The target is a WWE domain-containing protein from Mucorineae.

Target sequence: MSSFRWMYSCGKTWISLDEIAQCQIEKLWNCDQANWIICNSFPDPVFVDTFQMILIHNGRSYTIARSNNHFIAT

Starting binder sequence: SPVERLARNIILAAEGAAILIKKGKKPPFEAVKDHFFKVLLGYGDHLDYIEKAVKKRLKQTDDPILKKKLKEMIEVVKKAKKEVKKNN

Modelled complex:
């Protein structure tokens, strides 16, 4: 079974989002939606737009990426 | 369609913000409005449709918090329409 990981760009590094965010963002992506989520990576609600691949927290925008680990994980 | 999806996502942003506010949270809605303003600039020919869709949702609710957020999004669409006309 393939696994996918959502990450956000902070400065020059990519940071993996927490498992709650992974589930919620994957649901948004599969439903073609943008919406608010609550997760452990941020202390307050964030907005995720999976079409523009952006996460908004506390007035700041971060690029997000969906990593397909299928070719690596078995 | 991408136009219908954008209209839906603008409405969802307003609906989700209203829910969060009623739970005592403070969603950063100004940044979300700025985000959609930038996205909307790419939809010039379709902005009237998007404005109508958000106005239709506004008429369908009696929730004053949601009404306020939908009105804010309508102003974002109107701002984008003015900006597109400046650049034509």
């Amino acid at each position: 079974m393939s696994s996918f990981r959502w990450m956000y760009s902070c400065g020059k590094t990519w940071i993996s989002l927490d498992e709650i965010a992974q589930c919620q963002i994957e649901k948004l992506w599969n439903c073609d939606q943008a919406n608010w989520i609550i997760c452990n990576s941020f202390p307050d609600p964030v907005f995720v737009d999976t079409f523009q691949m952006i996460l908004i927290h506390n007035g700041r925008s971060y690029t997000i990426a969906r990593s397909n680990n299928h070719f690596i994980a078995t | 369609s991408p136009v219908e999806r954008l209209a839906r996502n603008i409405i969802l942003a307003a609906e989700g913000a209203a829910i969060l506010i009623k739970k005592g949270k403070k969603p950063p809605f100004e940044a979300v409005k700025d985000h959609f303003f930038k996205v909307l600039l790419g939809y010039g020919d379709h902005l009237d449709y998007i404005e109508k869709a958000v106005k239709k949702r506004l008429k369908q609710t009696d929730d004053p918090i949601l009404k306020k957020k939908l009105k804010e999004m309508i102003e974002v669409v109107k701002k984008a329409k003015k900006e597109v006309k400046k650049n034509n």

All structures and binding outcomes described here come from computation, and none has been measured.

## Design 1: Lys82 to Ile

Lys82 to Ile is predicted to be neutral for binding. Position 82 lies in the binder's fourth helix, where neither the charged lysine nor the hydrophobic isoleucine keeps a steady contact with the target. Elsewhere, binder Pro28 loses touch with target Asn58, at no apparent cost. The starting sequence remains the working design.

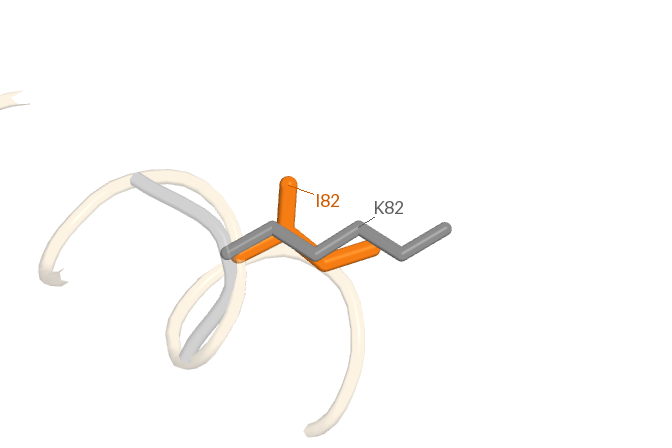
Lys82 to Ile, with the old side chain in gray and the new one in orange; target residues, blue in these close-ups, are too distant to appear. Each close-up shows one of several predicted models, with close polar atoms joined by dashes; the text follows the consensus of the predictions, so the two can differ.

## Design 2: Arg5 to Phe

Relative to the working design, Arg5 to Phe is likely neutral for binding the target. Arg5, in the first helix, rests against target Asp32 and Phe51, and phenylalanine keeps both partners. Binder Asn9 also gains a hydrogen bond to the backbone of target Asp32. An aromatic ring seems to cover this patch about as well as the long arginine side chain, so a positive charge does not look essential. The edit is not kept.

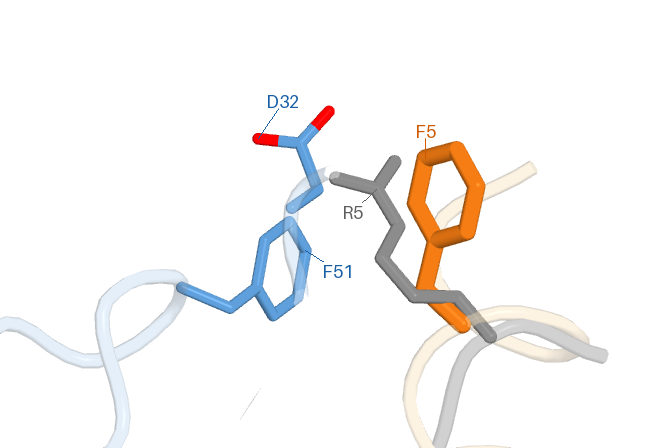
Arg5 to Phe, shown with target Asp32 and Phe51.

## Design 3: Val32 to Glu

The predicted affinity is compromised by Val32 to Glu. From the second helix, binder Val32 sits against the rings of target Trp36 and Phe47. Glutamate keeps these contacts and extends to target Ile56. Around it, binder Pro28 loses target Trp36 and Asn58, binder Phe29 picks up Trp36, and binder Asn9 gains a hydrogen bond to the backbone of target Asp32.

A longer, charged side chain probably fits poorly among these hydrophobic residues, although this edit cannot separate size from charge. Val32 stays.

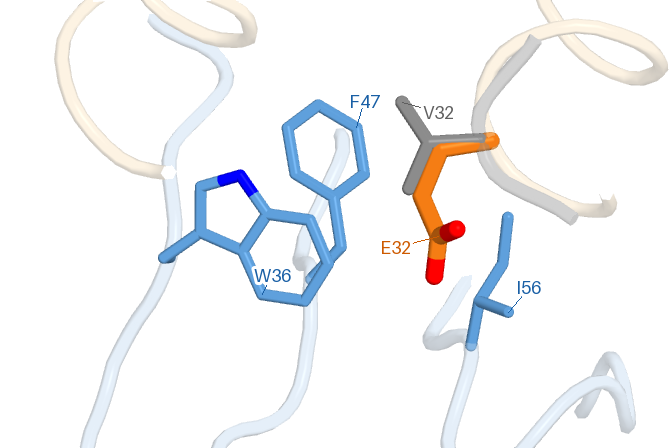
Val32 to Glu, shown with target Trp36, Phe47 and Ile56.

## Design 4: Leu12 to Tyr

Leu12 to Tyr is modelled as neutral for binding. Leu12, in the first helix, lies against target Gln33, and tyrosine does the same without finding a new partner. The site appears to have room for a larger side chain but to offer no reward for the ring or its hydroxyl. The working design is unchanged.

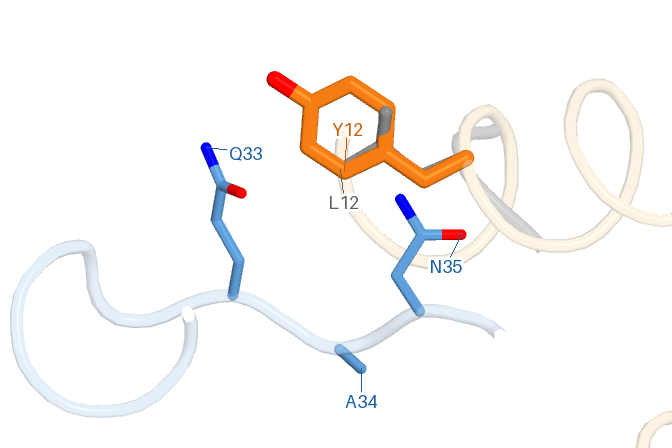
Leu12 to Tyr, shown with target Gln33, Ala34 and Asn35.

## Design 5: Leu12 to Asn

Compared with the working design, Leu12 to Asn is predicted to be beneficial for binding the target. Asparagine gives up leucine's contact with target Gln33, instead forming a hydrogen bond to the backbone of target Ala34 and touching target Asn35. The gain comes even though binder Arg8 loses its hydrogen bond to the backbone of target Asp32 and binder Pro28 parts from target Asn58.

A short amide seems able to pair with a backbone group that neither leucine nor tyrosine engages, which would explain why polarity helps here when bulk does not. Asn12 becomes part of the working design.

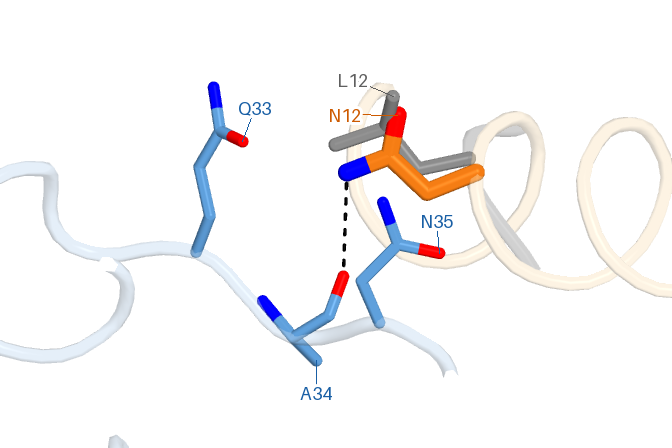
Leu12 to Asn, shown with target Gln33, Ala34 and Asn35.

## Design 6: Val39 to Glu

Val39 to Glu leaves the computed affinity essentially unaltered. Val39, in the second helix, contacts target Gln52. Glutamate preserves that contact but brings a negative charge close to target Asp49, while binder Pro28 regains target Asn58. Like charges repel, yet no net penalty shows, perhaps because water screens them at this position. The edit is not carried forward.

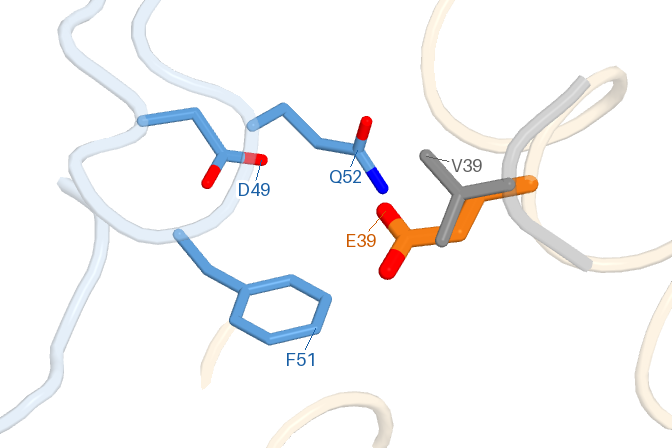
Val39 to Glu, shown with target Asp49, Phe51 and Gln52.

## Design 7: Leu20 to Val

Leu20 to Val is predicted to be strongly unfavorable for binding. From the first helix, Leu20 spans a hydrophobic patch formed by target Trp36, Ile38 and Pro45. Valine reaches only Pro45, and binder Lys25 loses its own contact with that proline.

Both side chains are nonpolar, so the likely problem is reach. Valine is one carbon shorter and branches right next to the backbone, which appears to leave much of the patch uncovered. The working design keeps Leu20.

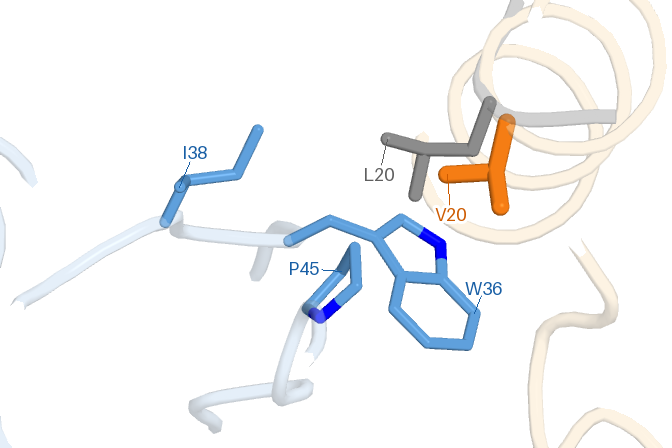
Leu20 to Val, shown with target Trp36, Ile38 and Pro45.

## Design 8: Asp34 to Lys

Against the working design, Asp34 to Lys is likely neutral for binding the target. Binder position 34 belongs to the second helix, which supplies several interface residues, but neither aspartate nor lysine has a lasting target contact there. That probably explains why a full charge reversal matters so little. Asp34 is retained.

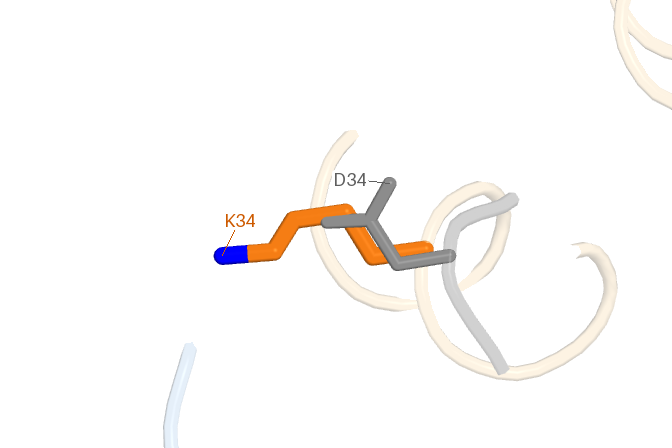
Asp34 to Lys, with no target residue near enough to be drawn.

## Design 9: Lys68 to Glu

With Lys68 to Glu, the predicted affinity is about the same. This charge reversal falls in the fourth helix, and the residue makes no stable contact with the target before or after. It runs in the opposite direction to the previous edit, suggesting that a single charge swap away from the interface has little influence either way. Lys68 stays.

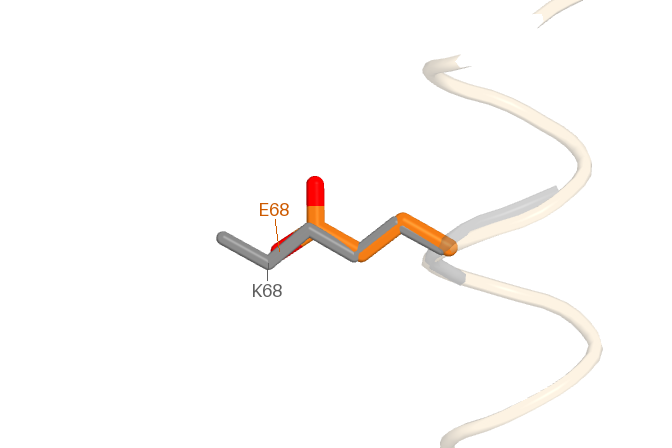
Lys68 to Glu, with no target residue within drawing range.

## Design 10: Val32 to Ile

Val32 to Ile is computed to be unfavorable for binding. Isoleucine keeps valine's contacts with target Trp36 and Phe47 and adds target Ile56. Meanwhile binder Leu20 loses target Ile38, and binder Pro28 picks up target Asn58.

Isoleucine is uncharged and only one carbon larger than valine, so charge cannot be the whole explanation at this position. Both glutamate and isoleucine reach Ile56, and both come with lost contacts elsewhere. The simplest inference is that valine already fills the space and a longer side chain shifts the surrounding fit. The edit is dropped.

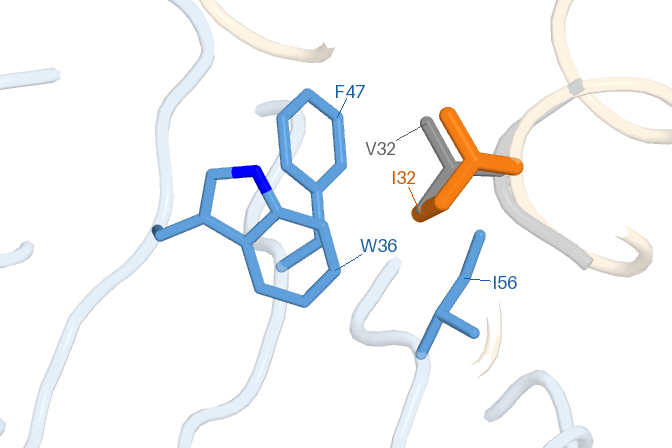
Val32 to Ile, shown with target Trp36, Phe47 and Ile56.

## Design 11: Lys52 to Gly

Lys52 to Gly is expected to be neutral for binding the target, relative to the working design. Binder position 52, in the third helix, has no steady target partner as either residue. Glycine generally makes helices less stable, but no such cost is evident in the binding prediction. The working design keeps its lysine.

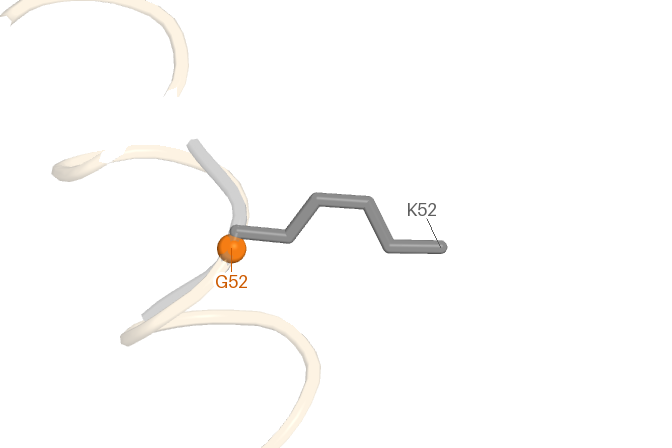
Lys52 to Gly, with no target residue close enough to show.

## Design 12: Arg8 to Gln

Modelled affinity is compromised when Arg8 is changed to Gln. In the working design, this first-helix arginine only grazes target Gln33. Glutamine has no steady target contact, and binder Asn12 loses its contact with target Asn35.

These small changes do not fully explain the outcome. Arginine's length, or its positive charge in the neighborhood of target Asp32, may contribute more than its light contact suggests. Arg8 is kept.

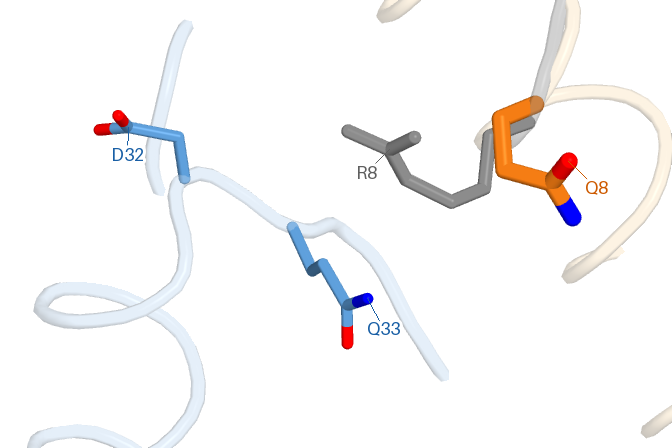
Arg8 to Gln, shown with target Asp32 and Gln33.

## Design 13: Asn9 to Glu

Asn9 to Glu is unfavorable for predicted binding. Asn9, in the first helix, lies against target Gln33 and Ala34 and forms a hydrogen bond to the Ala34 backbone. Glutamate still touches both residues, but it loses the hydrogen bond and places its negative charge near target Asp49.

An amide can donate a hydrogen bond, whereas a charged carboxylate cannot. Repulsion may add to the cost, but glutamate at binder position 39 is tolerated near the same aspartate, so the lost bond is a plausible main cause. Asn9 remains.

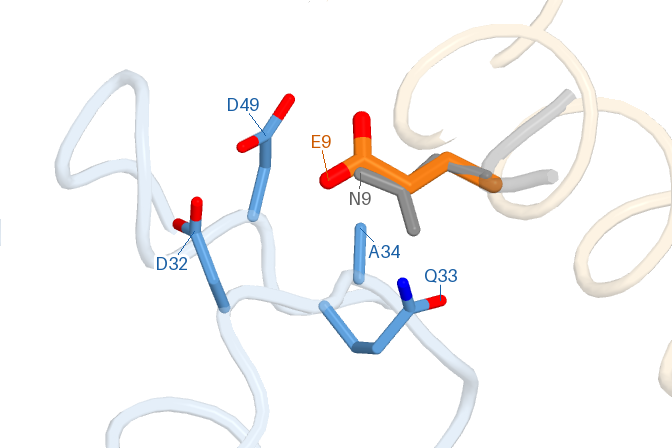
Asn9 to Glu, shown with target Asp32, Gln33, Ala34 and Asp49.

## Design 14: Pro28 to Asp

Relative to the working design, Pro28 to Asp is predicted to be beneficial for binding the target. Pro28 sits in the loop between the first two helices and leans on target Trp36. Aspartate trades that contact for a hydrogen bond to the backbone of Gly59, in a target loop. Binder Lys25 gains target Ile38, while binder Asn12 loses target Asn35 and binder Ala31 loses Gly59.

A small polar side chain may suit this stretch of target backbone, and removing the rigid proline may let the binder's loop settle differently. Asp28 joins Asn12 in the working design.

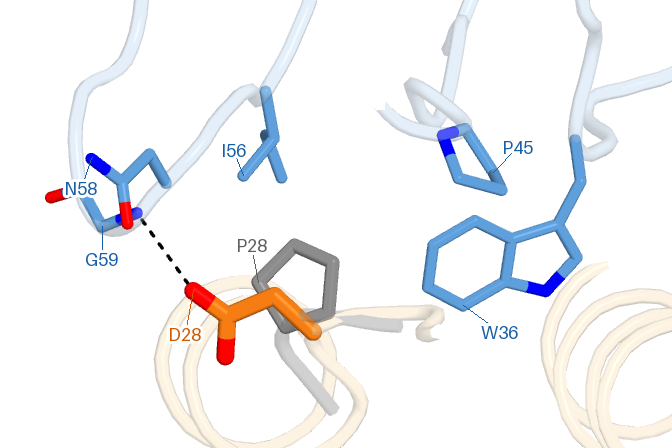
Pro28 to Asp, shown with target Trp36, Pro45, Ile56, Asn58 and Gly59.

## Design 15: Tyr43 to Phe

Predicted affinity is essentially unaltered by Tyr43 to Phe. Tyr43, in the second helix, just brushes target Phe51. Without the hydroxyl, the ring has no consistent target contact, and binder Lys25 also slips away from target Ile38. Both contacts appear to be marginal. The edit is not adopted.

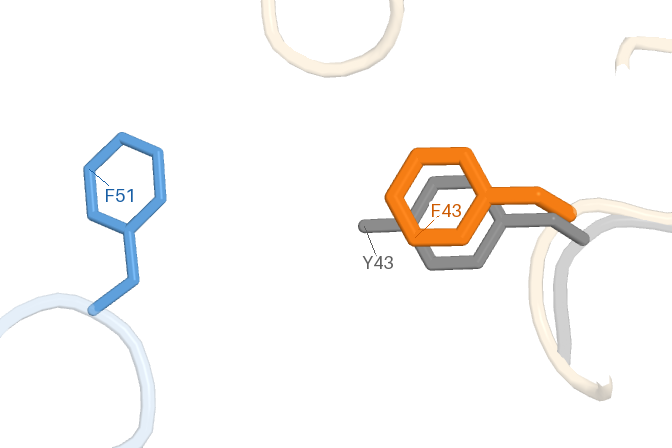
Tyr43 to Phe, shown with target Phe51.

## Design 16: Asp28 to Asn

Asp28 to Asn is predicted to be neutral for binding. Asparagine loses aspartate's hydrogen bond to the backbone of target Gly59 and makes only glancing contact with target Trp36, Asn58 and Gly59.

Neither the negative charge nor that hydrogen bond therefore seems necessary. The earlier gain may owe more to replacing proline with a small polar residue, though the contacts do not settle this. Asp28 stays.

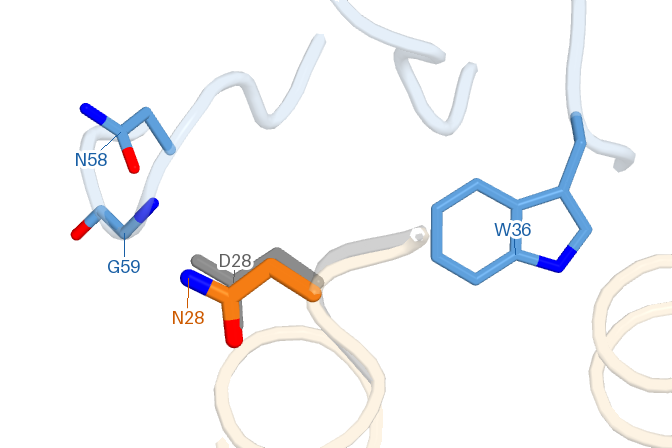
Asp28 to Asn, shown with target Trp36, Asn58 and Gly59.

## The final design

The best design overall carries Leu12 to Asn and Pro28 to Asp. It is predicted to bind better than the starting sequence, and its interface is modelled with confidence.

Final binder sequence: SPVERLARNIINAAEGAAILIKKGKKPDFEAVKDHFFKVLLGYGDHLDYIEKAVKKRLKQTDDPILKKKLKEMIEVVKKAKKEVKKNN

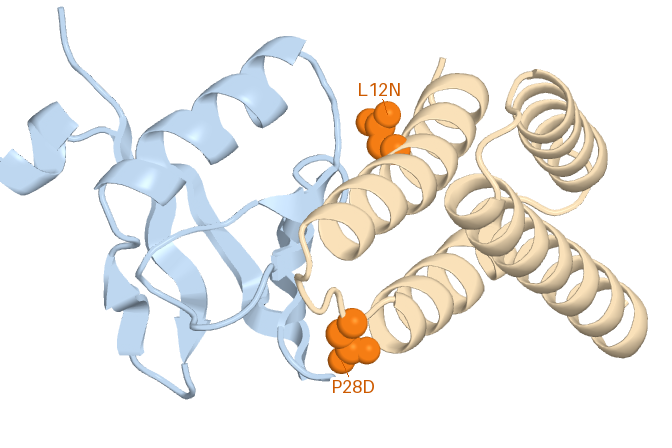
The whole final complex, with the target in pale blue, the binder in pale orange and the side chains that differ from the start as orange spheres.

## What this target wants

The predictions favor a closely fitted hydrophobic center around target Trp36 and Phe47. Binder position 20 does best with leucine's reach across target Trp36, Ile38 and Pro45, and position 32 with compact valine. Binder Ala13, Ala17, Pro27 and Phe36 complete this surface, with the Ala13 backbone hydrogen-bonded to Trp36. Binder His35 forms a hydrogen bond to target Asp49 and contacts target Gln52, Ile54 and Ile56. These five residues are never edited, so their importance is inferred from the structure alone.

Around that center, the predictions favor short polar side chains: asparagine at binder positions 9 and 12, both bonding to the backbone of target Ala34, and aspartate or asparagine in place of proline at 28. Arginine is preferred to glutamine at 8. Binder Arg5 forms a salt bridge with target Asp32 in the final model, although phenylalanine does about as well when tried on the starting sequence. Binder positions 39 and 43 tolerate the edits tried, as do 34, 52, 68 and 82, which lie off the interface.

The changes to avoid, by these predictions, are lengthening Val32, replacing Asn9 with an acid, swapping Arg8 for glutamine and, above all, shortening Leu20.